Mutations in a minibinder against the DUF4352 domain-containing protein of Microbacterium invictum

Target sequence: MSAPGWTRETADAATRRGVAVKRWAAWTAAGAMLVAAWGVAAITPPDDAASAPFPVAATLGSEATGRNMALTVTNPRMSEGATGRSAAQSRALWSAEGTWLVVDLEARSLDSDTGVHLNLVDLVVGERTFSASDRPVSMRRIGLATGLDQSGGLAYELPEDILDDAGAATARLRLGLSDDDRLDSVIELQLDLTTLPHESDAEIAEPDWSRP

Starting binder sequence: DKIKFSKEELEELFEIAKETNKEMSLDEQENIDKMSKEEKKIRKRAKTAMGKFFLFYAEWEKNQ

Structure prediction before any mutation:
């Protein structure tokens, strides 16, 4: 008589379904508990009070404050390769034909409204504009959480001749939140790409959330 | 007469909400362009509720 065989198969199936159901159920349960605990789930959401996007000048290593977010850019560096998490692999390696620019970002939302994402993640070098690479899991298009601090990397795949561009010493990193179709504040940081450290490999930090 | 949460319960709820926000945000990063307008609206409401909780929690923690 073998009770363990069918019991283990049942447990294995429940475990696989339980993992998927558990994640989905935990998401739903956490939302329901937060609503119940506050008794405020139906509070009318306020809309934005202002709409004019102003460029805000940032300085490397210092917090810049826009209308709806504050962020700090640190540790800009160029590299031949990059390492990070991708959608398919917990650790992936990438070689650029030219070079990588990697920066570290700390950010927080200043708004009680959510649903805004870091959709503007552009580097402007002379006449050329580069969006952050989407190969790594990074701060590109990440949603900022109200009331949490966030950290993570951004990475740019740049052509071999980028440092020969007359604009390389005055490159501009442009960062901005948007929801759906509306861009809010733009924070700009000028970078002199010609003076950055060069590494053989740069690690691109995945997004992380913490208490303020 | 009213429900009160212990410090340990609030800390646990905070970690659950933070992890839920992380999972939603990473899923959106990859999949938001494929989501319906209704799904985006439901997610926005959930994130708004979590955000209000995070702000409440930060204020509560200061006053401990």
């Amino acid at each position: 008589m073998s009770a363990p065989g069918w019991t283990r198969e049942t447990a294995d199936a429940a475990t696989r379904r339980g993992v998927a159901v558990k994640r989905w159920a935990a998401w739903t349960a956490a939302g329901a508990m937060l609503v119940a605990a506050w008794g405020v789930a139906a509070i009318t959401p306020p809309d934005d009070a202002a709409s004019a996007p102003f460029p805000v000048a940032a300085t490397l290593g210092s917090e810049a404050t826009g209308r709806n977010m504050a962020l700090t850019v640190t540790n800009p560096r160029m590299s031949e390769g990059a390492t990070g998490r991708s959608a398919a692999q917990s650790r992936a390696l990438w070689s650029a034909e030219g070079t990588w620019l990697v920066v570290d970002l700390e950010a927080r939302s200043l708004d009680s409204d959510t649903g805004v994402h870091l959709n503007l993640v552009d580097l402007v070098v002379g006449e050329r504009t580069f969006s952050a690479s989407d190969r790594p899991v990074s701060m590109r298009r990440i949603g900022l959480a109200t009331g949490l601090d966030q950290s993570g990397g951004l990475a740019y795949e740049l052509p071999e001749d980028i440092l020969d561009d007359a604009g390389a010493a005055t490159a501009r990193l442009r960062l901005g939140l948007s929801d759906d179709d509306r861009l809010d504040s733009v924070i700009e940081l000028q970078l002199d790409l010609t003076t950055l450290p060069h590494e053989s490999d740069a690690e691109i930090a995945e997004p992380d959330w913490s208490r303020p | 007469d009213k429900i009160k949460f212990s410090k340990e319960e609030l800390e646990e709820l905070f970690e659950i909400a933070k992890e839920t926000n992380k999972e939603m945000s990473l899923d959106e990063q990859e999949n938001i362009d494929k989501m319906s307008k209704e799904e985006k609206k439901i997610r926005k409401r959930a994130k708004t509720a979590m955000g209000k909780f995070f702000l409440f929690y930060a204020e509560w923690e200061k006053n401990q």

All structures here are predictions, and each effect on binding is computed from them rather than measured.

1. The first candidate carries Q29→R in the binder's first helix and is predicted to bind about as well as the starting design. The glutamine hydrogen-bonds to the backbone of target S138 and R140 and rests against I142. Arginine keeps these contacts and extends to target P136, V137 and R141. However, it also puts a positive charge beside R141, and as the binder shifts, its D33 loses a salt bridge to that residue. The gains and costs may cancel, and the starting design remains the current lead.

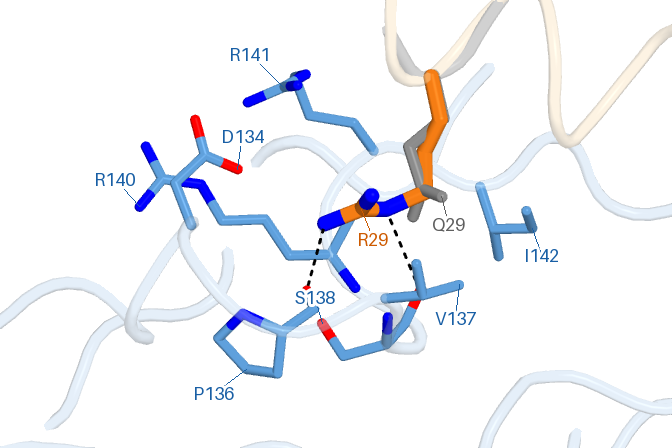
Binder Q29→R with target S138, R140, R141 and I142, showing the old side chain in gray, the new one in orange and target residues in blue. Each close-up shows one of several predicted models, with close polar atoms joined by dashes; the text goes by what most predictions agree on, which may be fewer bonds.

2. With N21→H, also in the first helix, the design is predicted to bind better. The asparagine only grazes target A145, L148 and W209, whereas histidine sits against L144 and A145 and hydrogen-bonds to W209. In the adjusted pose, binder F54 also reaches target A145. The ring probably suits this site because it offers both a flat face for packing and nitrogens for hydrogen bonding, linking the target's loop around A145 with its C-terminal tail. This candidate becomes the current lead.

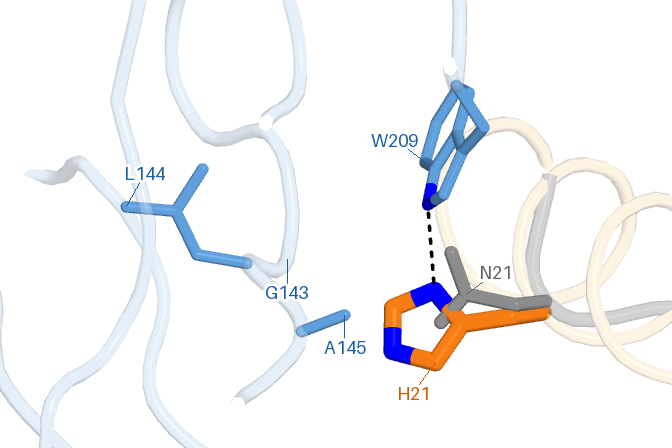
Binder N21→H with target G143, L144, A145 and W209, the old binder superimposed on the new pose.

3. The mutation I32→Y, farther along the first helix, is predicted to improve binding. Both side chains lie against H117, on a target strand, so the partner is unchanged. An aromatic ring may cover the histidine better than a branched aliphatic group does. The binder also moves, bringing its T20 against target W6, so the contacts do not settle where the gain comes from. Y32 is carried forward with H21.

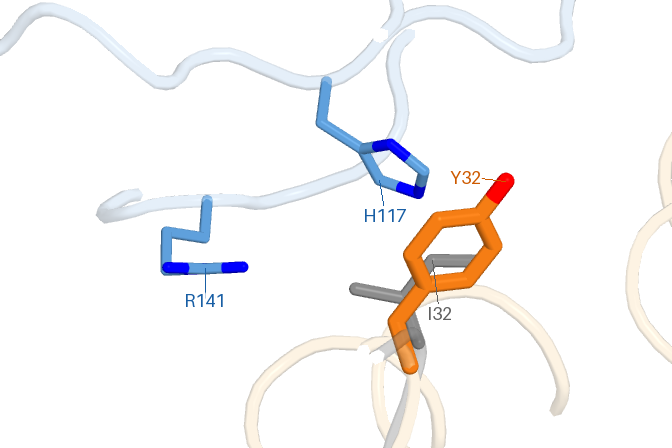
Binder I32→Y with target H117 and R141.

4. Making F14→D in the first helix leaves the design far less likely to bind, by the model. In the current lead, the phenyl ring lies against target L148 and R211. The mutant cannot be placed reliably on the target, so its contacts are unknown. Aspartate could in principle pair with the arginine, but it offers little to the leucine and is costly to remove from water. The site appears to need nonpolar bulk, and F14 stays.

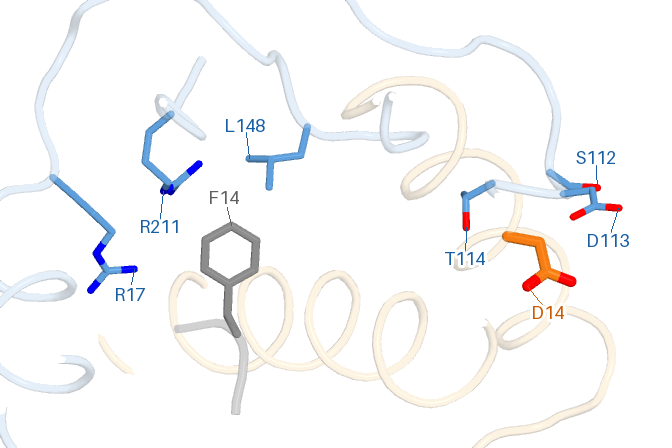
Binder F14→D overlaid on the earlier design's pose, with target residues including T114, L148 and R211.

5. The candidate with Q29→G is predicted to bind much worse than the current lead. Glycine gives up the hydrogen bonds to the backbone of target S138 and R140 and the contact with I142, leaving only a glancing approach to R141. Binder S25 also separates from target I142, and binder T20 from target W6, although binder T48 gains a hydrogen bond to the target backbone at S112. Since arginine is tolerated here, the likely requirement is a side chain long enough to donate hydrogen bonds to the loop's backbone. Glycine may weaken the helix as well. Q29 is retained.

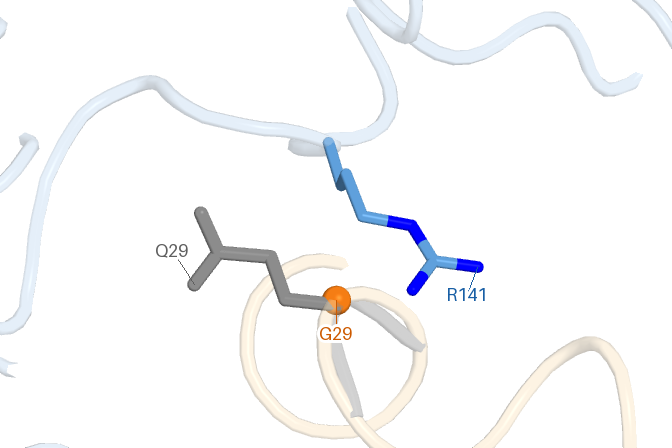
Binder Q29→G with target R141, the old binder superimposed on the new pose.

6. In the second helix, K47→E is predicted to leave binding about the same. The lysine residue hydrogen-bonds to target T114 through its own backbone, while the glutamate merely brushes target V116 and H117. As the pose changes, binder K44 bonds to the target backbone at S112 and T114, and binder Y32 meets target D179. Against that, binder T20 and K22 leave target W6 and W209, respectively. That a charge reversal matters so little suggests the positive charge is dispensable. The current lead is unchanged.

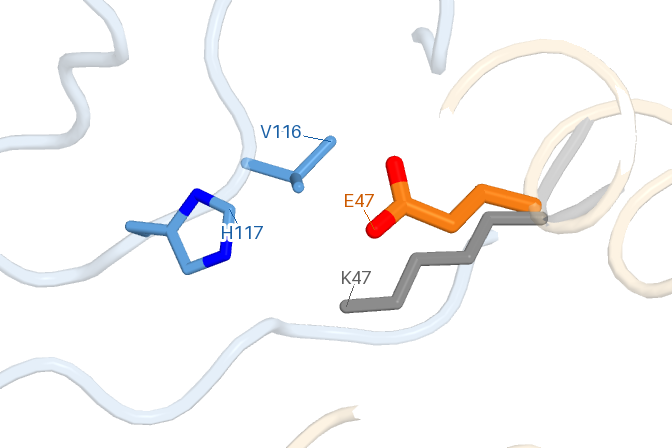
Binder K47→E with target V116 and H117, the old binder superimposed on the new pose.

7. With L55→E, also in the second helix, the design is about as likely to bind, by the model. Leucine lies against target T146 and G147. Glutamate keeps the contact with T146 and adds a hydrogen bond to it, as does the backbone of binder G51, while binder T20 loses target W6. Threonine has both a methyl and a hydroxyl group, which may explain why it accepts either a nonpolar or a polar neighbor. The mutation is not carried forward.

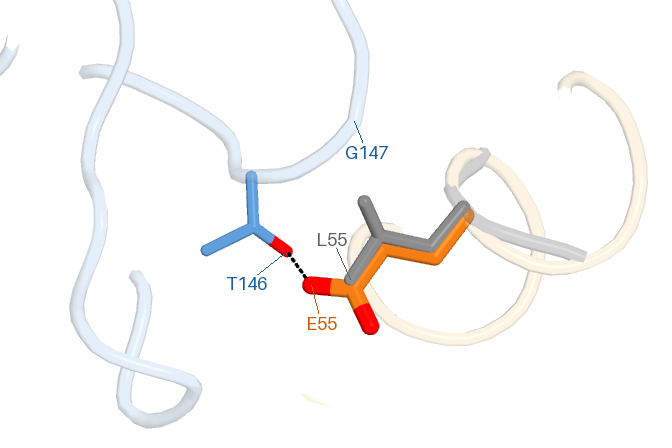
Binder L55→E with target T146 and G147, the old binder superimposed on the new pose.

8. The mutation K47→N makes no appreciable difference to predicted binding. The bond from this residue's backbone to target T114 gives way to one from the asparagine to the backbone of target L144. Binder L26 gains contact with target W209, while binder F14 slips off target L148 and binder T20 off target W6. Positive, negative and neutral side chains thus fare alike, so position 47 seems permissive, at least among polar residues. The current lead keeps its lysine.

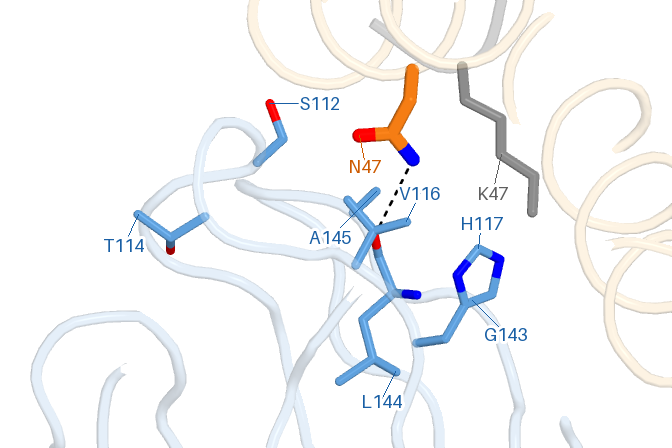
Binder K47→N with target residues including T114, V116, H117 and L144.

9. Back in the first helix, E28→M is predicted to impair binding severely. Glutamate hydrogen-bonds to target H117. Methionine still touches that histidine but makes no such bond, and in the shifted complex binder F14 loses target L148. The inference is that H117 needs a good polar partner at this position, such as a carboxylate, and that nonpolar contact is a poor substitute. E28 stays.

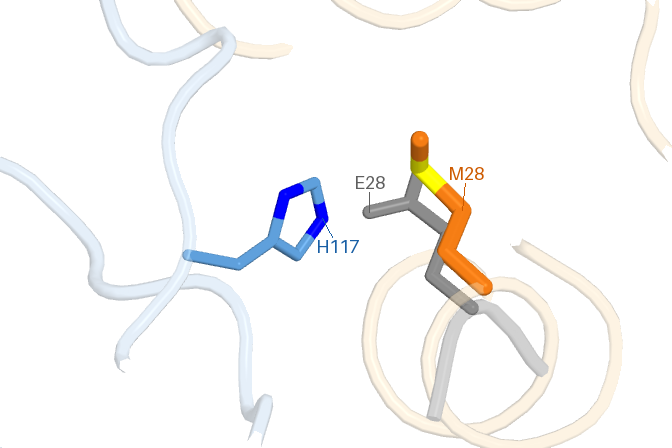
Binder E28→M with target H117, the old binder superimposed on the new pose.

10. The candidate carrying F54→L in the second helix is predicted to bind worse. Phenylalanine spreads across target A145, G147 and L148, whereas leucine keeps only L148 of these and picks up W209. Binder L55 moves onto target L148, but binder F14 and K18 come away from it, and binder K22 leaves target W209. Hydrophobicity alone seems insufficient: the broad ring probably fits the loop in a way that also keeps the first helix seated. F54 is retained.

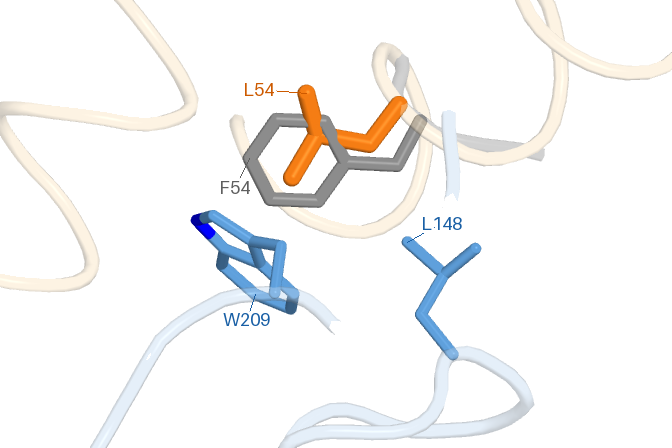
Binder F54→L with target L148 and W209, the old binder superimposed on the new pose.

11. With S25→G in the first helix, the design is less likely to bind, by the model. Serine nestles against target I142, G143 and W209 and hydrogen-bonds to the backbone of G143. Glycine makes only marginal contact with I142. Binder Q29 also loses its contact with target I142, and binder T20 with target W6, though binder F5 reaches target A37. The small hydroxyl side chain probably helps fasten the helix to the loop, and glycine's flexibility may add to the cost. The current lead keeps S25.

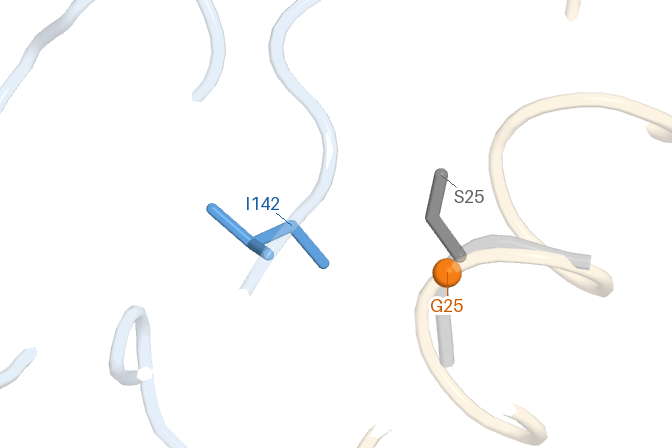
Binder S25→G with target I142, the old binder superimposed on the new pose.

12. The F14→E candidate is predicted to bind far worse. As with aspartate, no trustworthy arrangement of the complex emerges, so there are no new contacts to compare with those the ring makes to target L148 and R211. Lengthening the acidic side chain does not help, which supports a need for a large nonpolar surface. Only acids have been tried here, however, so losing the ring cannot be separated from adding a charge. F14 again stays.

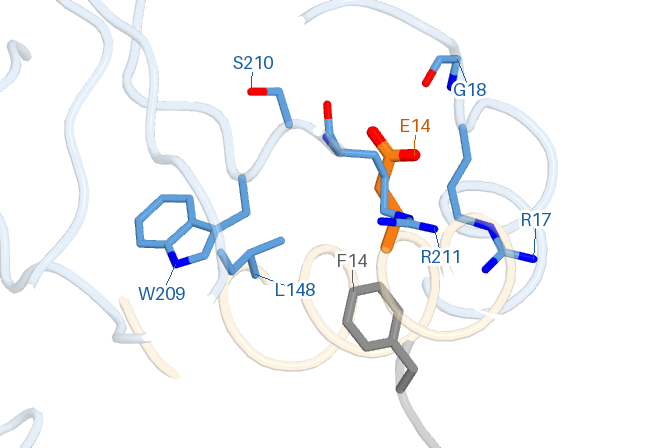
Binder F14→E overlaid on the earlier design's pose, with target residues including L148, W209 and R211.

13. Introducing K22→Y in the first helix leaves predicted binding essentially unchanged. Lysine lies alongside target W209. Tyrosine preserves that contact, leans on target P207 and hydrogen-bonds to its backbone, while binder T20 parts from target W6. The extra local contacts bring no net benefit, for reasons the structure does not make clear, and the mutation is not kept.

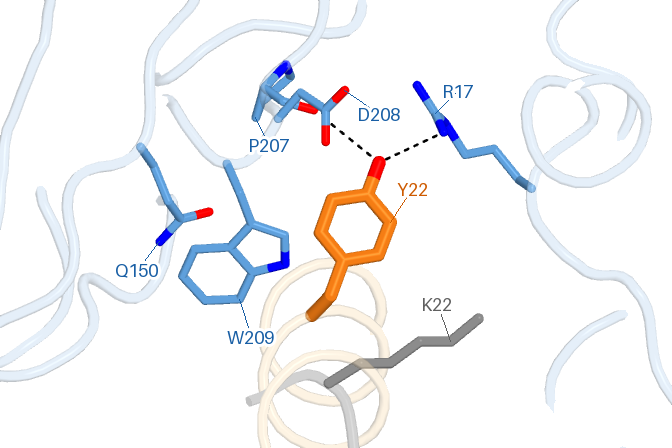
Binder K22→Y with target residues including P207, D208 and W209.

14. The mutation E15→K, in the first helix, is predicted to improve binding. Neither side chain makes a consistent contact with the target, so direct interactions do not explain the result. The binder does shift, bringing its F54 against target W209 and taking its T20 away from target W6. The charge reversal might act through longer-range electrostatics or through the binder's own conformation, but that is conjecture. K15 joins H21 and Y32 in the current lead.

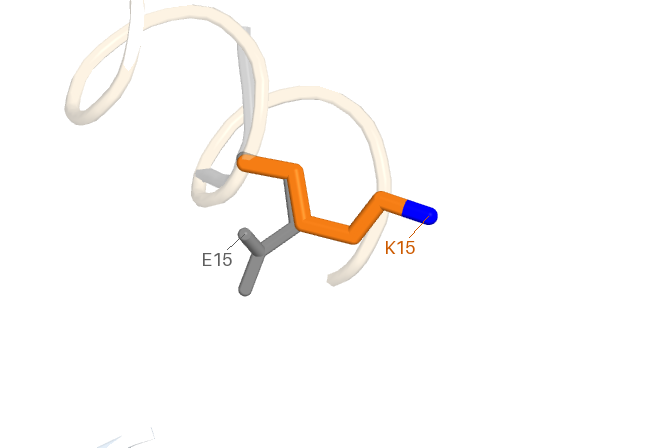
Binder E15→K, the old binder superimposed on the new pose, with no target residue near enough to be drawn.

15. With K4→D, in the loop at the binder's N terminus, the design is predicted to bind about equally well. Neither lysine nor aspartate engages the target in any sustained way. This position appears to lie outside the interface, where its charge matters little, and the current lead stands.

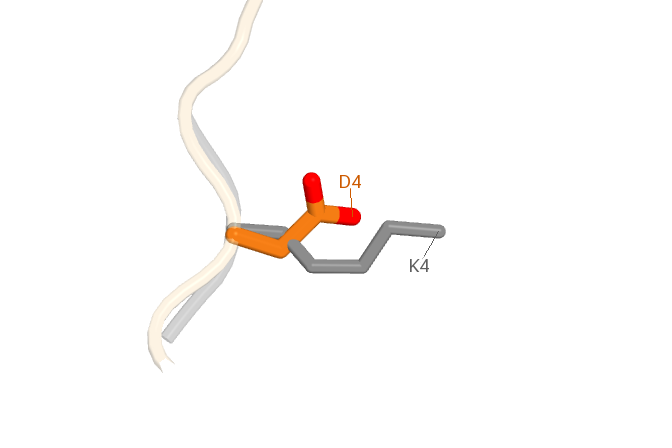
Binder K4→D, the old binder superimposed on the new pose, with no target residue near enough to be drawn.

16. Making E30→F in the first helix is predicted to impair binding. Glutamate touches target A87, and phenylalanine keeps that contact while adding V137. In the shifted pose, binder H21 hydrogen-bonds to target W209, binder S25 meets the same tryptophan, and binder F54 reaches target G147. But binder K18 loses its hydrogen bonds with target W209 and P212, and binder Q29 lifts off target I142. Accommodating the bulky ring may cost better interactions than it creates, and E30 is retained.

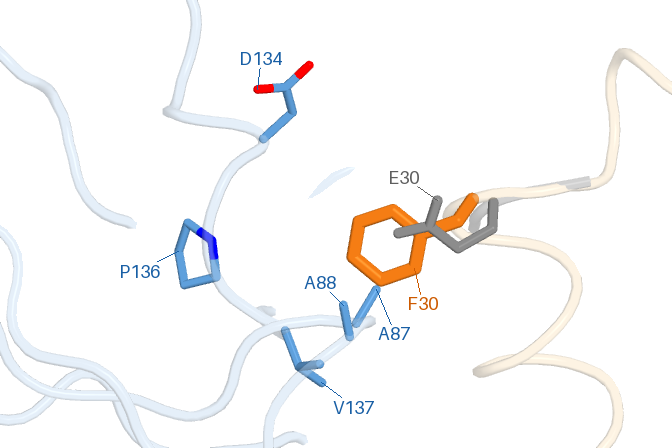
Binder E30→F with target residues including A87, P136 and V137.

The best design overall combines E15→K, N21→H and I32→Y. It is predicted to bind far better than the starting design, and its interface is modelled with confidence.

Final binder sequence: DKIKFSKEELEELFKIAKETHKEMSLDEQENYDKMSKEEKKIRKRAKTAMGKFFLFYAEWEKNQ

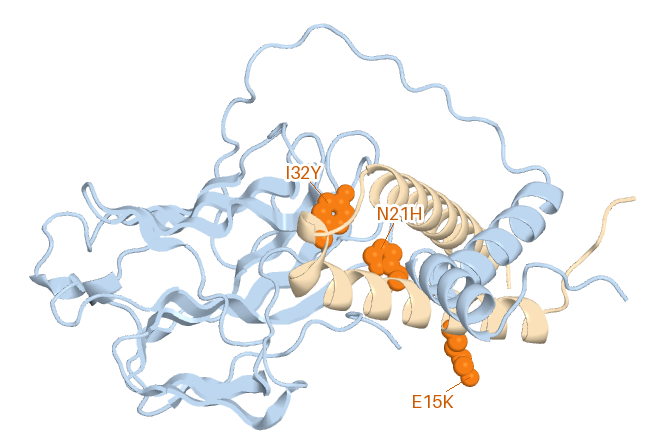
The whole final complex, with the target in pale blue, the binder in pale orange and the side chains that differ from the start as orange spheres.

For this target, the predictions favor a binder that follows the loop from S138 to L148 while also engaging H117 and the C-terminal tail. Around target L148, W209 and R211, they favor large aromatic side chains at binder positions 14 and 54, with histidine at 21 spanning target A145 and W209. The loop's backbone is best served by hydrogen-bond donors: a small serine at binder position 25 and a longer glutamine or arginine at 29. At target H117, the preferred pairing is a hydrogen-bonding glutamate at binder position 28 and a tyrosine ring at 32. Lysine is favored over glutamate at binder position 15, though no direct contact accounts for it. The final model also has salt bridges from binder D33, K44 and E61 to target R141, D179 and R211, respectively, but those binder positions are not mutated here.

The predictions argue against acids at binder position 14, glycine at 25 or 29, methionine at 28, leucine at 54 and phenylalanine at 30. Positions 4, 22, 47 and 55 accept the substitutions tried without predicted gain. Overall, the predictions favor preserving the aromatic contacts and the hydrogen bonds to the loop and H117, since added contacts elsewhere do not reliably improve modelled binding.